Side-chain swaps in a nanobody directed at a Streptomyces DUF3223 protein

The target was a DUF3223 domain-containing protein from Streptomyces, possibly a single domain of it. The site combined one face of a helix with neighbouring strands and loops.

Target sequence: MAIPVDINGEHFPTKAAATQRCQDVLRSYPGQTGSGPGQPEAVTDEAHVAFLTALIARHPDVDEKADGGIAGFKVQVNPEGTGNTRCFYVLRTDGSEADFSFRSCL

Starting binder, a 118-residue nanobody: QLQLVESGGGLVQAGGSLRLSCTASGSSLTMGWFRQGPGKEREFVASILLIIGKTYYADSVKGRFTISRDNAKNTLYLQMNSLKSEDTAVYYCAAIGVEERGVGWDHWGKGTRVTVSS

Predicted complex (target, then binder):
């Protein structure tokens, strides 16, 4: 039995569909340019910002992740993650940032 | 280069109201207001995530201040009501650019002075 997910008013009939949407957003911000660690890349598309704002609100640790308010999002390789996995980062109004797992939000 | 120019500061009695404006010369992800009172460090007041219109406020101003944006005029506003002496500060307009590295509050106006007399 499929478990639907609704994010930012978009209906996803399965968690797999919602996962694909998150991965498509990540792929829009490749972060890698030349040698060295991947480059951070700000999320600049309006639909992506709206989606991520609704997505992070579903995170079980949303108070810790978005404390004080959201100033934006970026995508970058998490230096403490496995491989070259790109992650969403929330930019907070105080100038700090934190990574968050989109899988934890589904 | 993004330029931010504040206006609307002045002297106002406690309990009064004042509206600050900030005109921007270009696009940004987020705009906001910060303030620095006498002998204090700069502190966050309010911000708006421009693309979706989502707003955030410091606890000390919530319910009294309202941030808004007029996209046609590329102008950010801060409506300040029920002003207190503690609101006395230089108010700065700030913006988060879309640079690939060091995303943060990188663009600042010169500030506009607000004095609240008791």
């Amino acid at each position: 039995m499929a478990i639907p997910v609704d994010i930012n008013g978009e209906h996803f009939p399965t968690k797999a569909a919602a996962t694909q949407r998150c991965q498509d957003v990540l792929r829009s911000y490749p972060g890698q340019t030349g040698s060295g660690p991947g480059q951070p890349e700000a999320v600049t598309d309006e639909a992506h910002v709206a989606f991520l704002t609704a997505l992070i609100a579903r995170h079980p640790d949303v108070d810790e992740k978005a404390d004080g308010g959201i100033a934006g999002f970026k995508v970058q390789v998490n230096p403490e993650g496995t491989g070259n996995t790109r992650c969403f980062y929330v930019l907070r109004t105080d100038g700090s940032e934190a990574d968050f797992s989109f899988r934890s939000c589904l | 280069q993004l330029q931010l120019v504040e206006s609307g500061g002045g002297l106002v009695q406690a309990g009064g109201s004042l509206r600050l404006s900030c005109t921007a010369s270009g696009s940004s992800l987020t705009m906001g207001w910060f303030r620095q009172g006498p002998g204090k460090e700069r502190e966050f007041v309010a911000s708006i995530l421009l693309i979706i219109g989502k707003t955030y406020y410091a606890d000390s101003v919530k319910g009294r201040f309202t941030i808004s944006r007029d996209n046609a005029k590329n102008t950010l506003y801060l409506q300040m009501n029920s002003l207190k002496s503690e609101d006395t500060a230089v108010y700065y307009c700030a913006a988060i650019g879309v640079e690939e590295r060091g995303v943060g509050w990188d663009h600042w106006g010169k500030g506009t002075r607000v004095t609240v007399s008791s």

Residues were numbered sequentially along each chain, not by an antibody scheme. All structures and binding outcomes described here came from computation, and none was measured.

In the starting complex, binder Leu49, Ile51, Ile52 and Lys54 lay along the target helix bearing Glu46, Val49, Ala50 and Thr53. Binder Thr30, Tyr56 and Ile96 met the target stretch from Gly69 to Ala71, while binder Phe44 and Trp105 met target Thr93. Each mutant was made from the best design so far, called the template, and compared with it.

Against the starting template, p.Arg101Val was predicted to make the nanobody a better binder. Arginine had held no stable contact, whereas valine settled against target Pro40, Ala42 and Lys74. Binder Leu29 also gained target Ala42, and binder Val103 lost target Leu91. The benefit may have come from the new packing or from removing a long, positive side chain near a target lysine. The swap was carried forward.

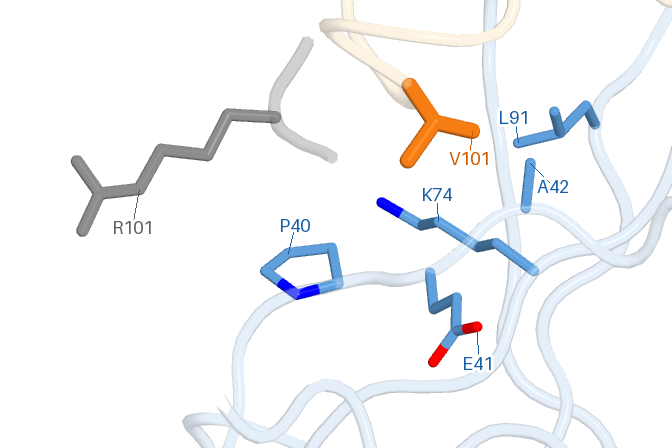
The p.Arg101Val swap, with the old binder laid onto the new pose, the old side chain gray, the new one orange, and target Pro40, Ala42, Lys74 and Leu91 blue. Only one of the repeated predictions is pictured each time, with dashes for its possible hydrogen bonds; the text goes by what most predictions agree on, which may be fewer bonds.

With p.Thr30Ser, the binder was expected to bind more strongly. Serine, like threonine, rested on target Ala71 and hydrogen-bonded to its backbone. The threonine methyl group was evidently dispensable, although the unchanged contacts did not explain why removing it helped. Ser30 joined Val101 in the template.

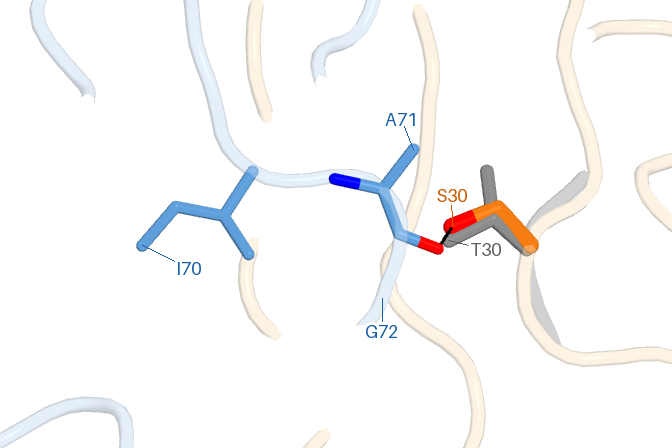
The p.Thr30Ser swap beside target Ile70, Ala71 and Gly72.

In the model, p.Val101Thr appeared inconsequential for binding. Threonine has nearly the shape of valine but is more polar, and it did not sustain the contacts with target Pro40, Ala42 and Lys74. Binder Leu49 also lost target Ala71. That these losses cost so little suggested that the earlier gain at position 101 owed more to replacing arginine with something compact than to valine's packing. Val101 stayed.

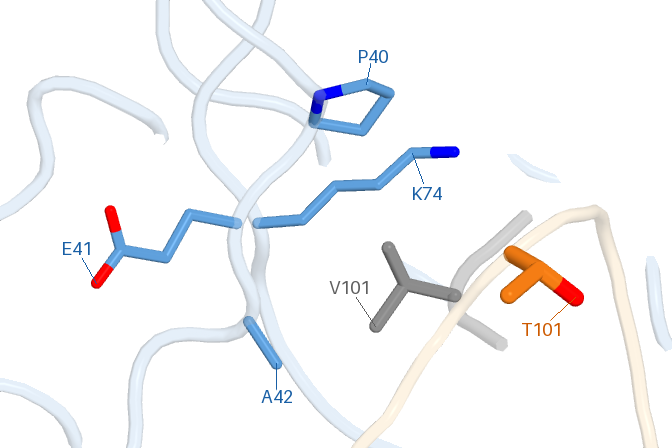
The p.Val101Thr swap with target Pro40, Glu41, Ala42 and Lys74.

Judged against the template, the predicted hold of the p.Trp105Tyr mutant was neither firmer nor looser. Tyrosine preserved both the packing against target Thr93 and the hydrogen bond to its backbone, and also reached Gly95. Elsewhere, binder Ile96 met target Leu91, binder Val101 met target Glu41, and the backbone of binder Gly102 hydrogen-bonded to target Lys74. One aromatic hydrogen-bond donor apparently could stand in for another, but the added contacts brought no clear advantage, and Trp105 was retained.

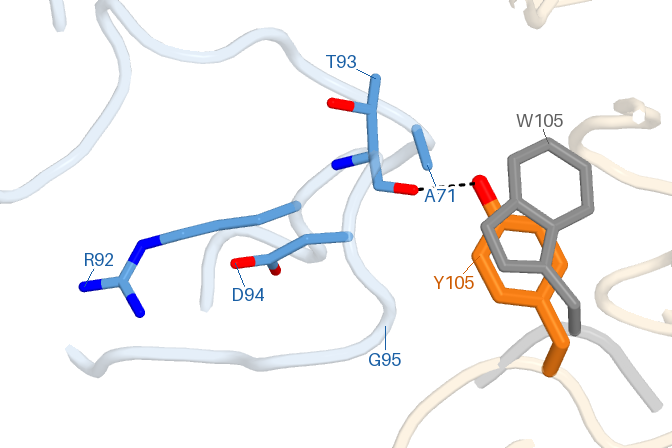
The p.Trp105Tyr swap with target Ala71 and Arg92 through Gly95.

Computed binding by the p.Ile52Tyr mutant trailed that of the template. Isoleucine had covered Val49, Ala50 and Thr53 on the target helix, and tyrosine kept Ala50 and Thr53 but lost Val49. A branched aliphatic side chain probably fitted this helical surface better than a long, flat ring. The swap was dropped.

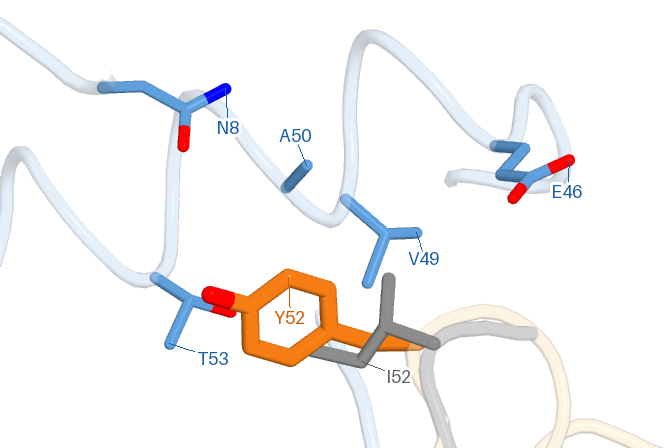
The p.Ile52Tyr swap near target Glu46, Val49, Ala50 and Thr53.

The p.Ser30Tyr swap was predicted to leave the nanobody a much poorer binder. Serine had sat close enough to target Ala71 to bond with its backbone, and with tyrosine the binder could not be placed reliably. Since serine and threonine had both been accommodated, the likely difficulty was too little room for a ring. Ser30 remained.

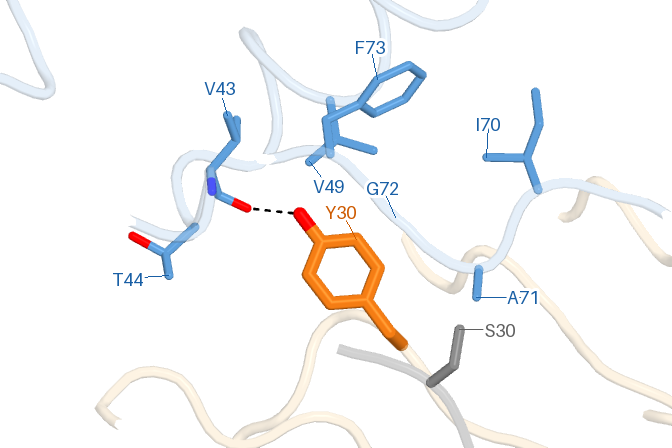
The p.Ser30Tyr swap among target Val43, Thr44, Val49 and Ile70 through Phe73.

Once edited by p.Trp105Phe, the binder was expected to bind less strongly. Phenylalanine touched target Thr93 and Ala71, but the hydrogen bond to the Thr93 backbone was gone, as was the contact of binder Leu49 with Ala71. New contacts from binder Ile96, Val101 and Gly102 to target Ala71, Glu41 and Lys74, respectively, did not compensate. Phenylalanine differs from the tolerated tyrosine only by a hydroxyl, which pointed to the missing donor as the cause. The template kept Trp105.

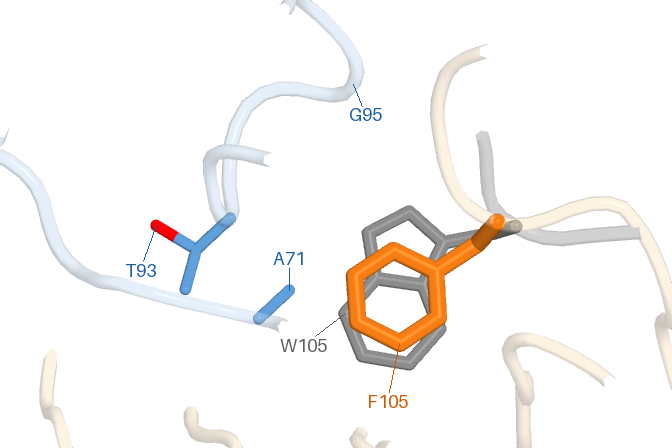
The p.Trp105Phe swap with target Ala71, Thr93 and Gly95.

The p.Val101Trp swap appeared detrimental to modelled binding. Tryptophan lay against target Gln39 and Pro40, giving up valine's contacts with Ala42 and Lys74, and binder Leu49 again lost target Ala71. Threonine had shed those contacts without penalty, so the bulk of the indole was the more plausible problem. The swap was not kept.

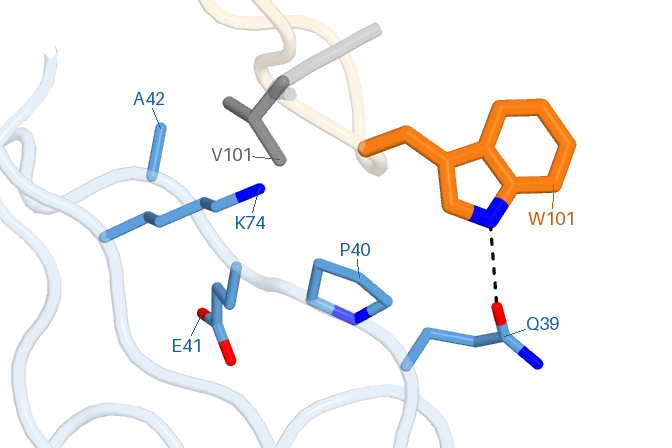
The p.Val101Trp swap beside target Gln39, Pro40, Ala42 and Lys74.

Relative to the template, the p.Leu49Val mutant had a far looser predicted hold. Binder Leu49 had bridged target Val49 on the helix and target Ala71 on the strand, and the mutant gave no trustworthy binding arrangement. Valine is also hydrophobic but is a carbon shorter, and it may have lacked the reach to span the two. Leucine stayed in place.

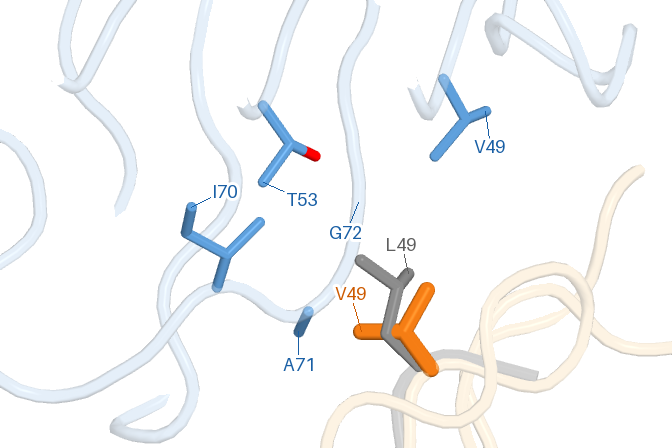
The p.Leu49Val mutant laid onto the template's pose, with target Val49, Thr53, Ile70 and Ala71.

Predicted binding by the p.Tyr56Met mutant fell far behind that of the template. Tyrosine had lain across target Gly69, Ile70 and Thr93, whereas methionine missed Ile70. Binder Leu49 lost target Ala71, and binder Val101 picked up target Glu41. The penalty was large for such modest changes in contacts, perhaps because a flexible chain could not cover these loops as a broad, rigid ring did. The template was unchanged.

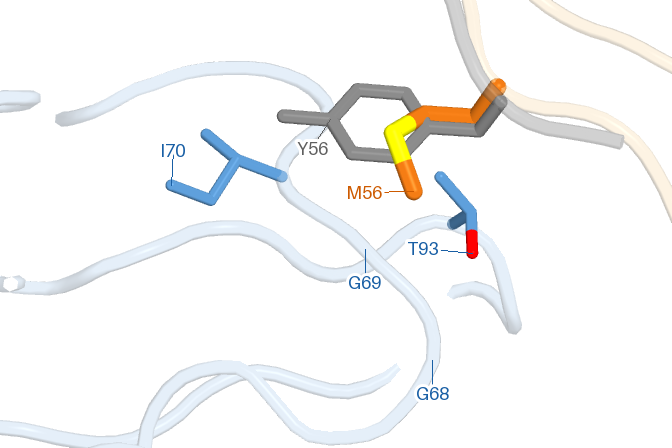
The p.Tyr56Met swap with target Gly68, Gly69, Ile70 and Thr93.

At the same position, p.Tyr56Arg was predicted to yield a far poorer binder than the template. No dependable complex emerged, so arginine's contacts could not be assigned. A charged, mobile side chain was presumably a poor substitute for the ring on target Gly69, Ile70 and Thr93. The mutant was set aside.

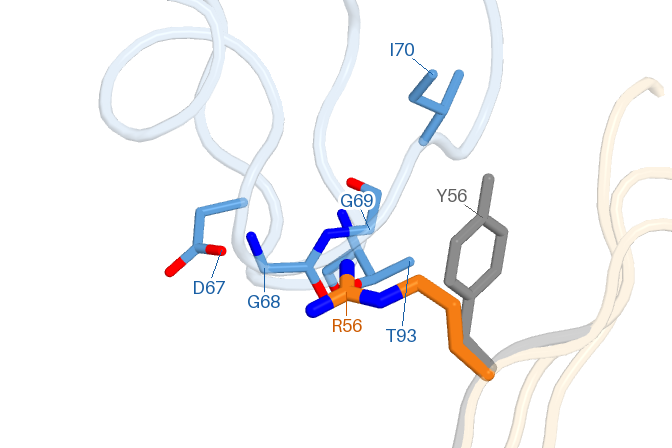
The p.Tyr56Arg mutant laid onto the template's pose, with target Asp67 through Ile70 and Thr93.

Carrying p.Val98Tyr, the binder was expected to bind about as strongly as before. Valine had only grazed target Ala42 and Thr44. Tyrosine leaned on Glu46 and Val49 of the target helix, but the binder as a whole sat differently, so this was an alternative arrangement rather than extra packing added to the old one. Val98 was retained.

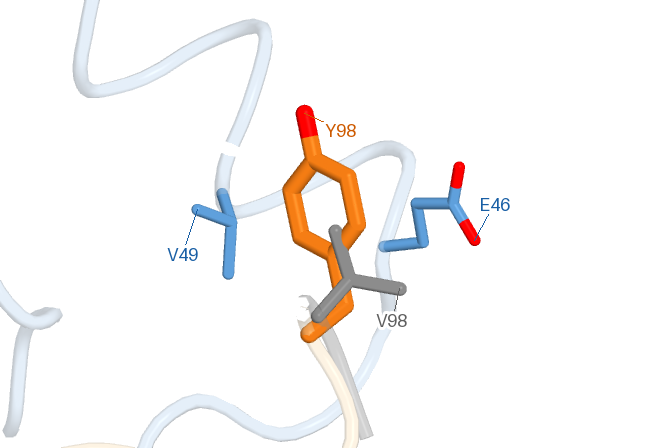
The p.Val98Tyr swap near target Glu46 and Val49, with the old binder laid onto the new pose.

In the prediction, p.Gly104Tyr appeared severely detrimental to binding. Glycine had scarcely reached target Gly95, while tyrosine contacted Leu91 and Gly95 and hydrogen-bonded to Glu97. Binder Leu49 lost target Ala71, but that had been harmless in p.Val101Thr, so the contacts did not account for the result. The binder loop may have needed a backbone shape that glycine adopts more easily. Gly104 stayed.

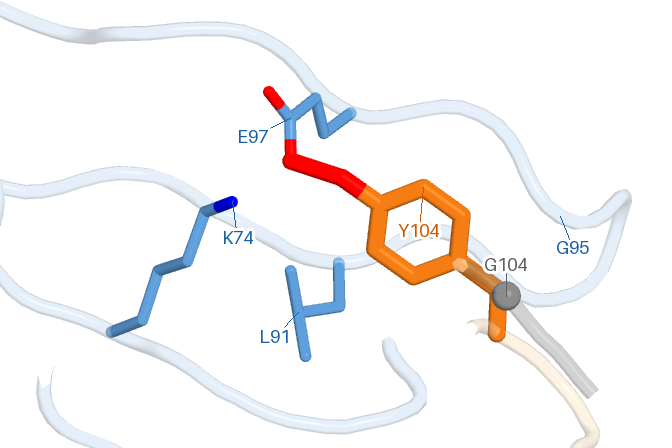
The p.Gly104Tyr swap with target Lys74, Leu91, Gly95 and Glu97.

Compared with the template, the computed grip of the p.Tyr56Leu mutant was much looser. Where tyrosine had covered target Gly69, Ile70 and Thr93, leucine left the binder without a well-defined placement. Together with the methionine and arginine mutants, this suggested that neither hydrophobicity nor length was enough, though it did not separate the role of the ring from that of its hydroxyl. Tyr56 was kept.

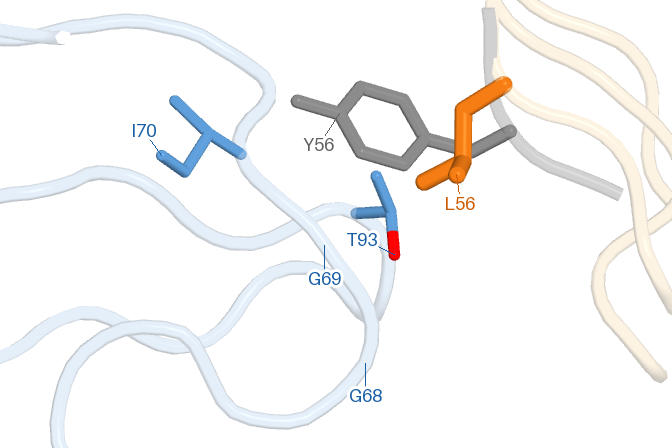
The p.Tyr56Leu swap beside target Gly68, Gly69, Ile70 and Thr93.

Modelled binding by the p.Leu49Asn mutant trailed that of the template by a wide margin. No credible complex was obtained. Asparagine resembles leucine in outline, but its amide would be costly to bury against the nonpolar target Val49 and Ala71. Read alongside the valine mutant, this implied a need for both reach and hydrophobicity, and binder Leu49 remained.

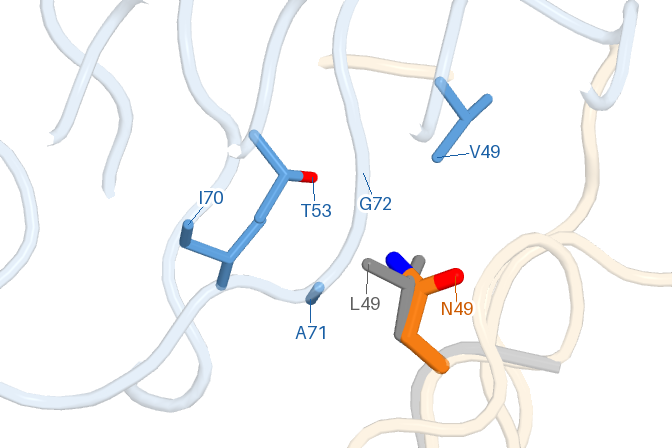
The p.Leu49Asn mutant laid onto the template's pose, with target Val49, Thr53, Ile70 and Ala71.

Against the template, p.Ile51Arg was predicted to make the nanobody a far better binder. Arginine preserved isoleucine's contacts with target Thr44, Glu46 and Val49 and added a hydrogen bond to the Thr44 backbone. Its aliphatic stem probably supplied the packing while its polar end provided an anchor. The negative charge of target Glu46 may also have suited it, although no salt bridge was seen. Arg51 entered the template.

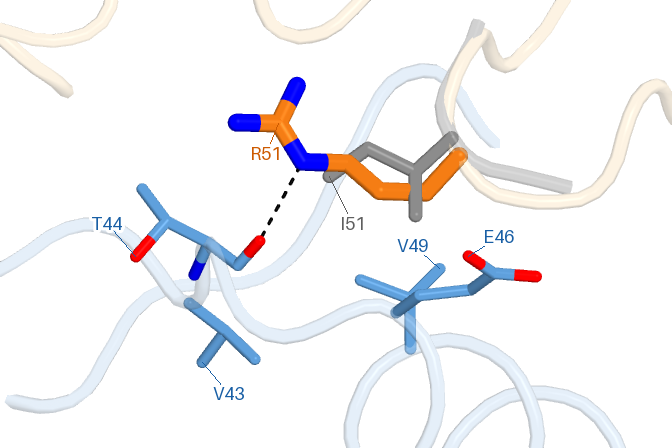
The p.Ile51Arg swap with target Val43, Thr44, Glu46 and Val49.

With p.Ile96Met, the binder was expected to bind about as strongly as this updated template. Isoleucine had only brushed target Ala71 and Leu91, and methionine rested more fully on Ala71. Either hydrophobic side chain seemed adequate here, and Ile96 was left in place.

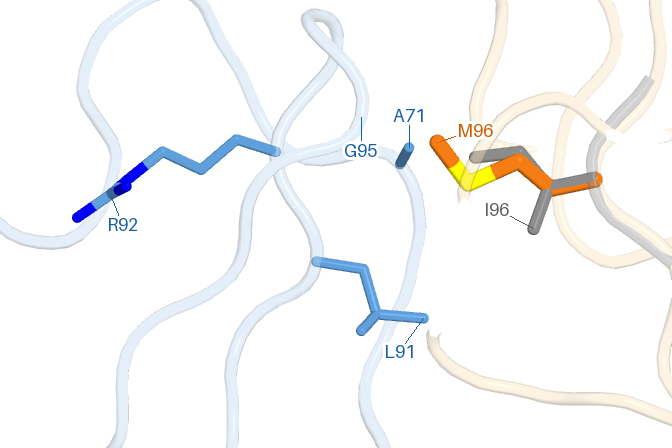
The p.Ile96Met swap near target Ala71, Leu91, Arg92 and Gly95.

The best design of the series was p.Thr30Ser + p.Ile51Arg + p.Arg101Val. It was predicted to bind far better than the starting nanobody, and its interface was modelled with confidence.

Final sequence: QLQLVESGGGLVQAGGSLRLSCTASGSSLSMGWFRQGPGKEREFVASILLRIGKTYYADSVKGRFTISRDNAKNTLYLQMNSLKSEDTAVYYCAAIGVEEVGVGWDHWGKGTRVTVSS

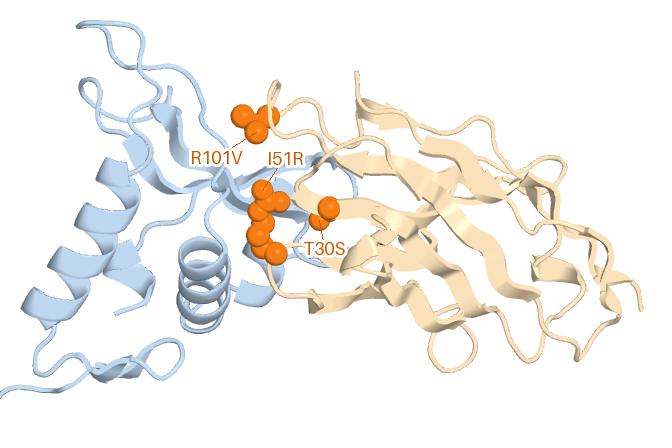
The whole final complex, with the target pale blue, the binder pale orange, and the side chains that differ from the start as orange spheres.

Overall, the predictions favored a binder that combined close nonpolar packing with hydrogen bonds to the target's backbone. For packing, they favored leucine at binder position 49, spanning target Val49, Ile70 and Ala71, and isoleucine at 52 on the target helix. They strongly preferred tyrosine at 56, over target Gly69, Ile70 and Thr93, and in the final complex this residue also bonded to the Ile70 backbone. For the other backbone bonds, they favored a small hydroxyl side chain at 30, preferably serine, facing target Ala71, arginine at 51 facing target Thr44, and an aromatic donor at 105, tryptophan or tyrosine, facing target Thr93.

Elsewhere on the binder, the predictions favored a compact valine or threonine at 101 and glycine at 104, while 96 and 98 each tolerated the one alternative tried. They disfavored large rings at 30, 52, 101 and 104, arginine at 101, a shorter or polar residue at 49, nonaromatic replacements at 56, and loss of the donor at 105. Extra contacts alone were no guarantee of stronger predicted binding.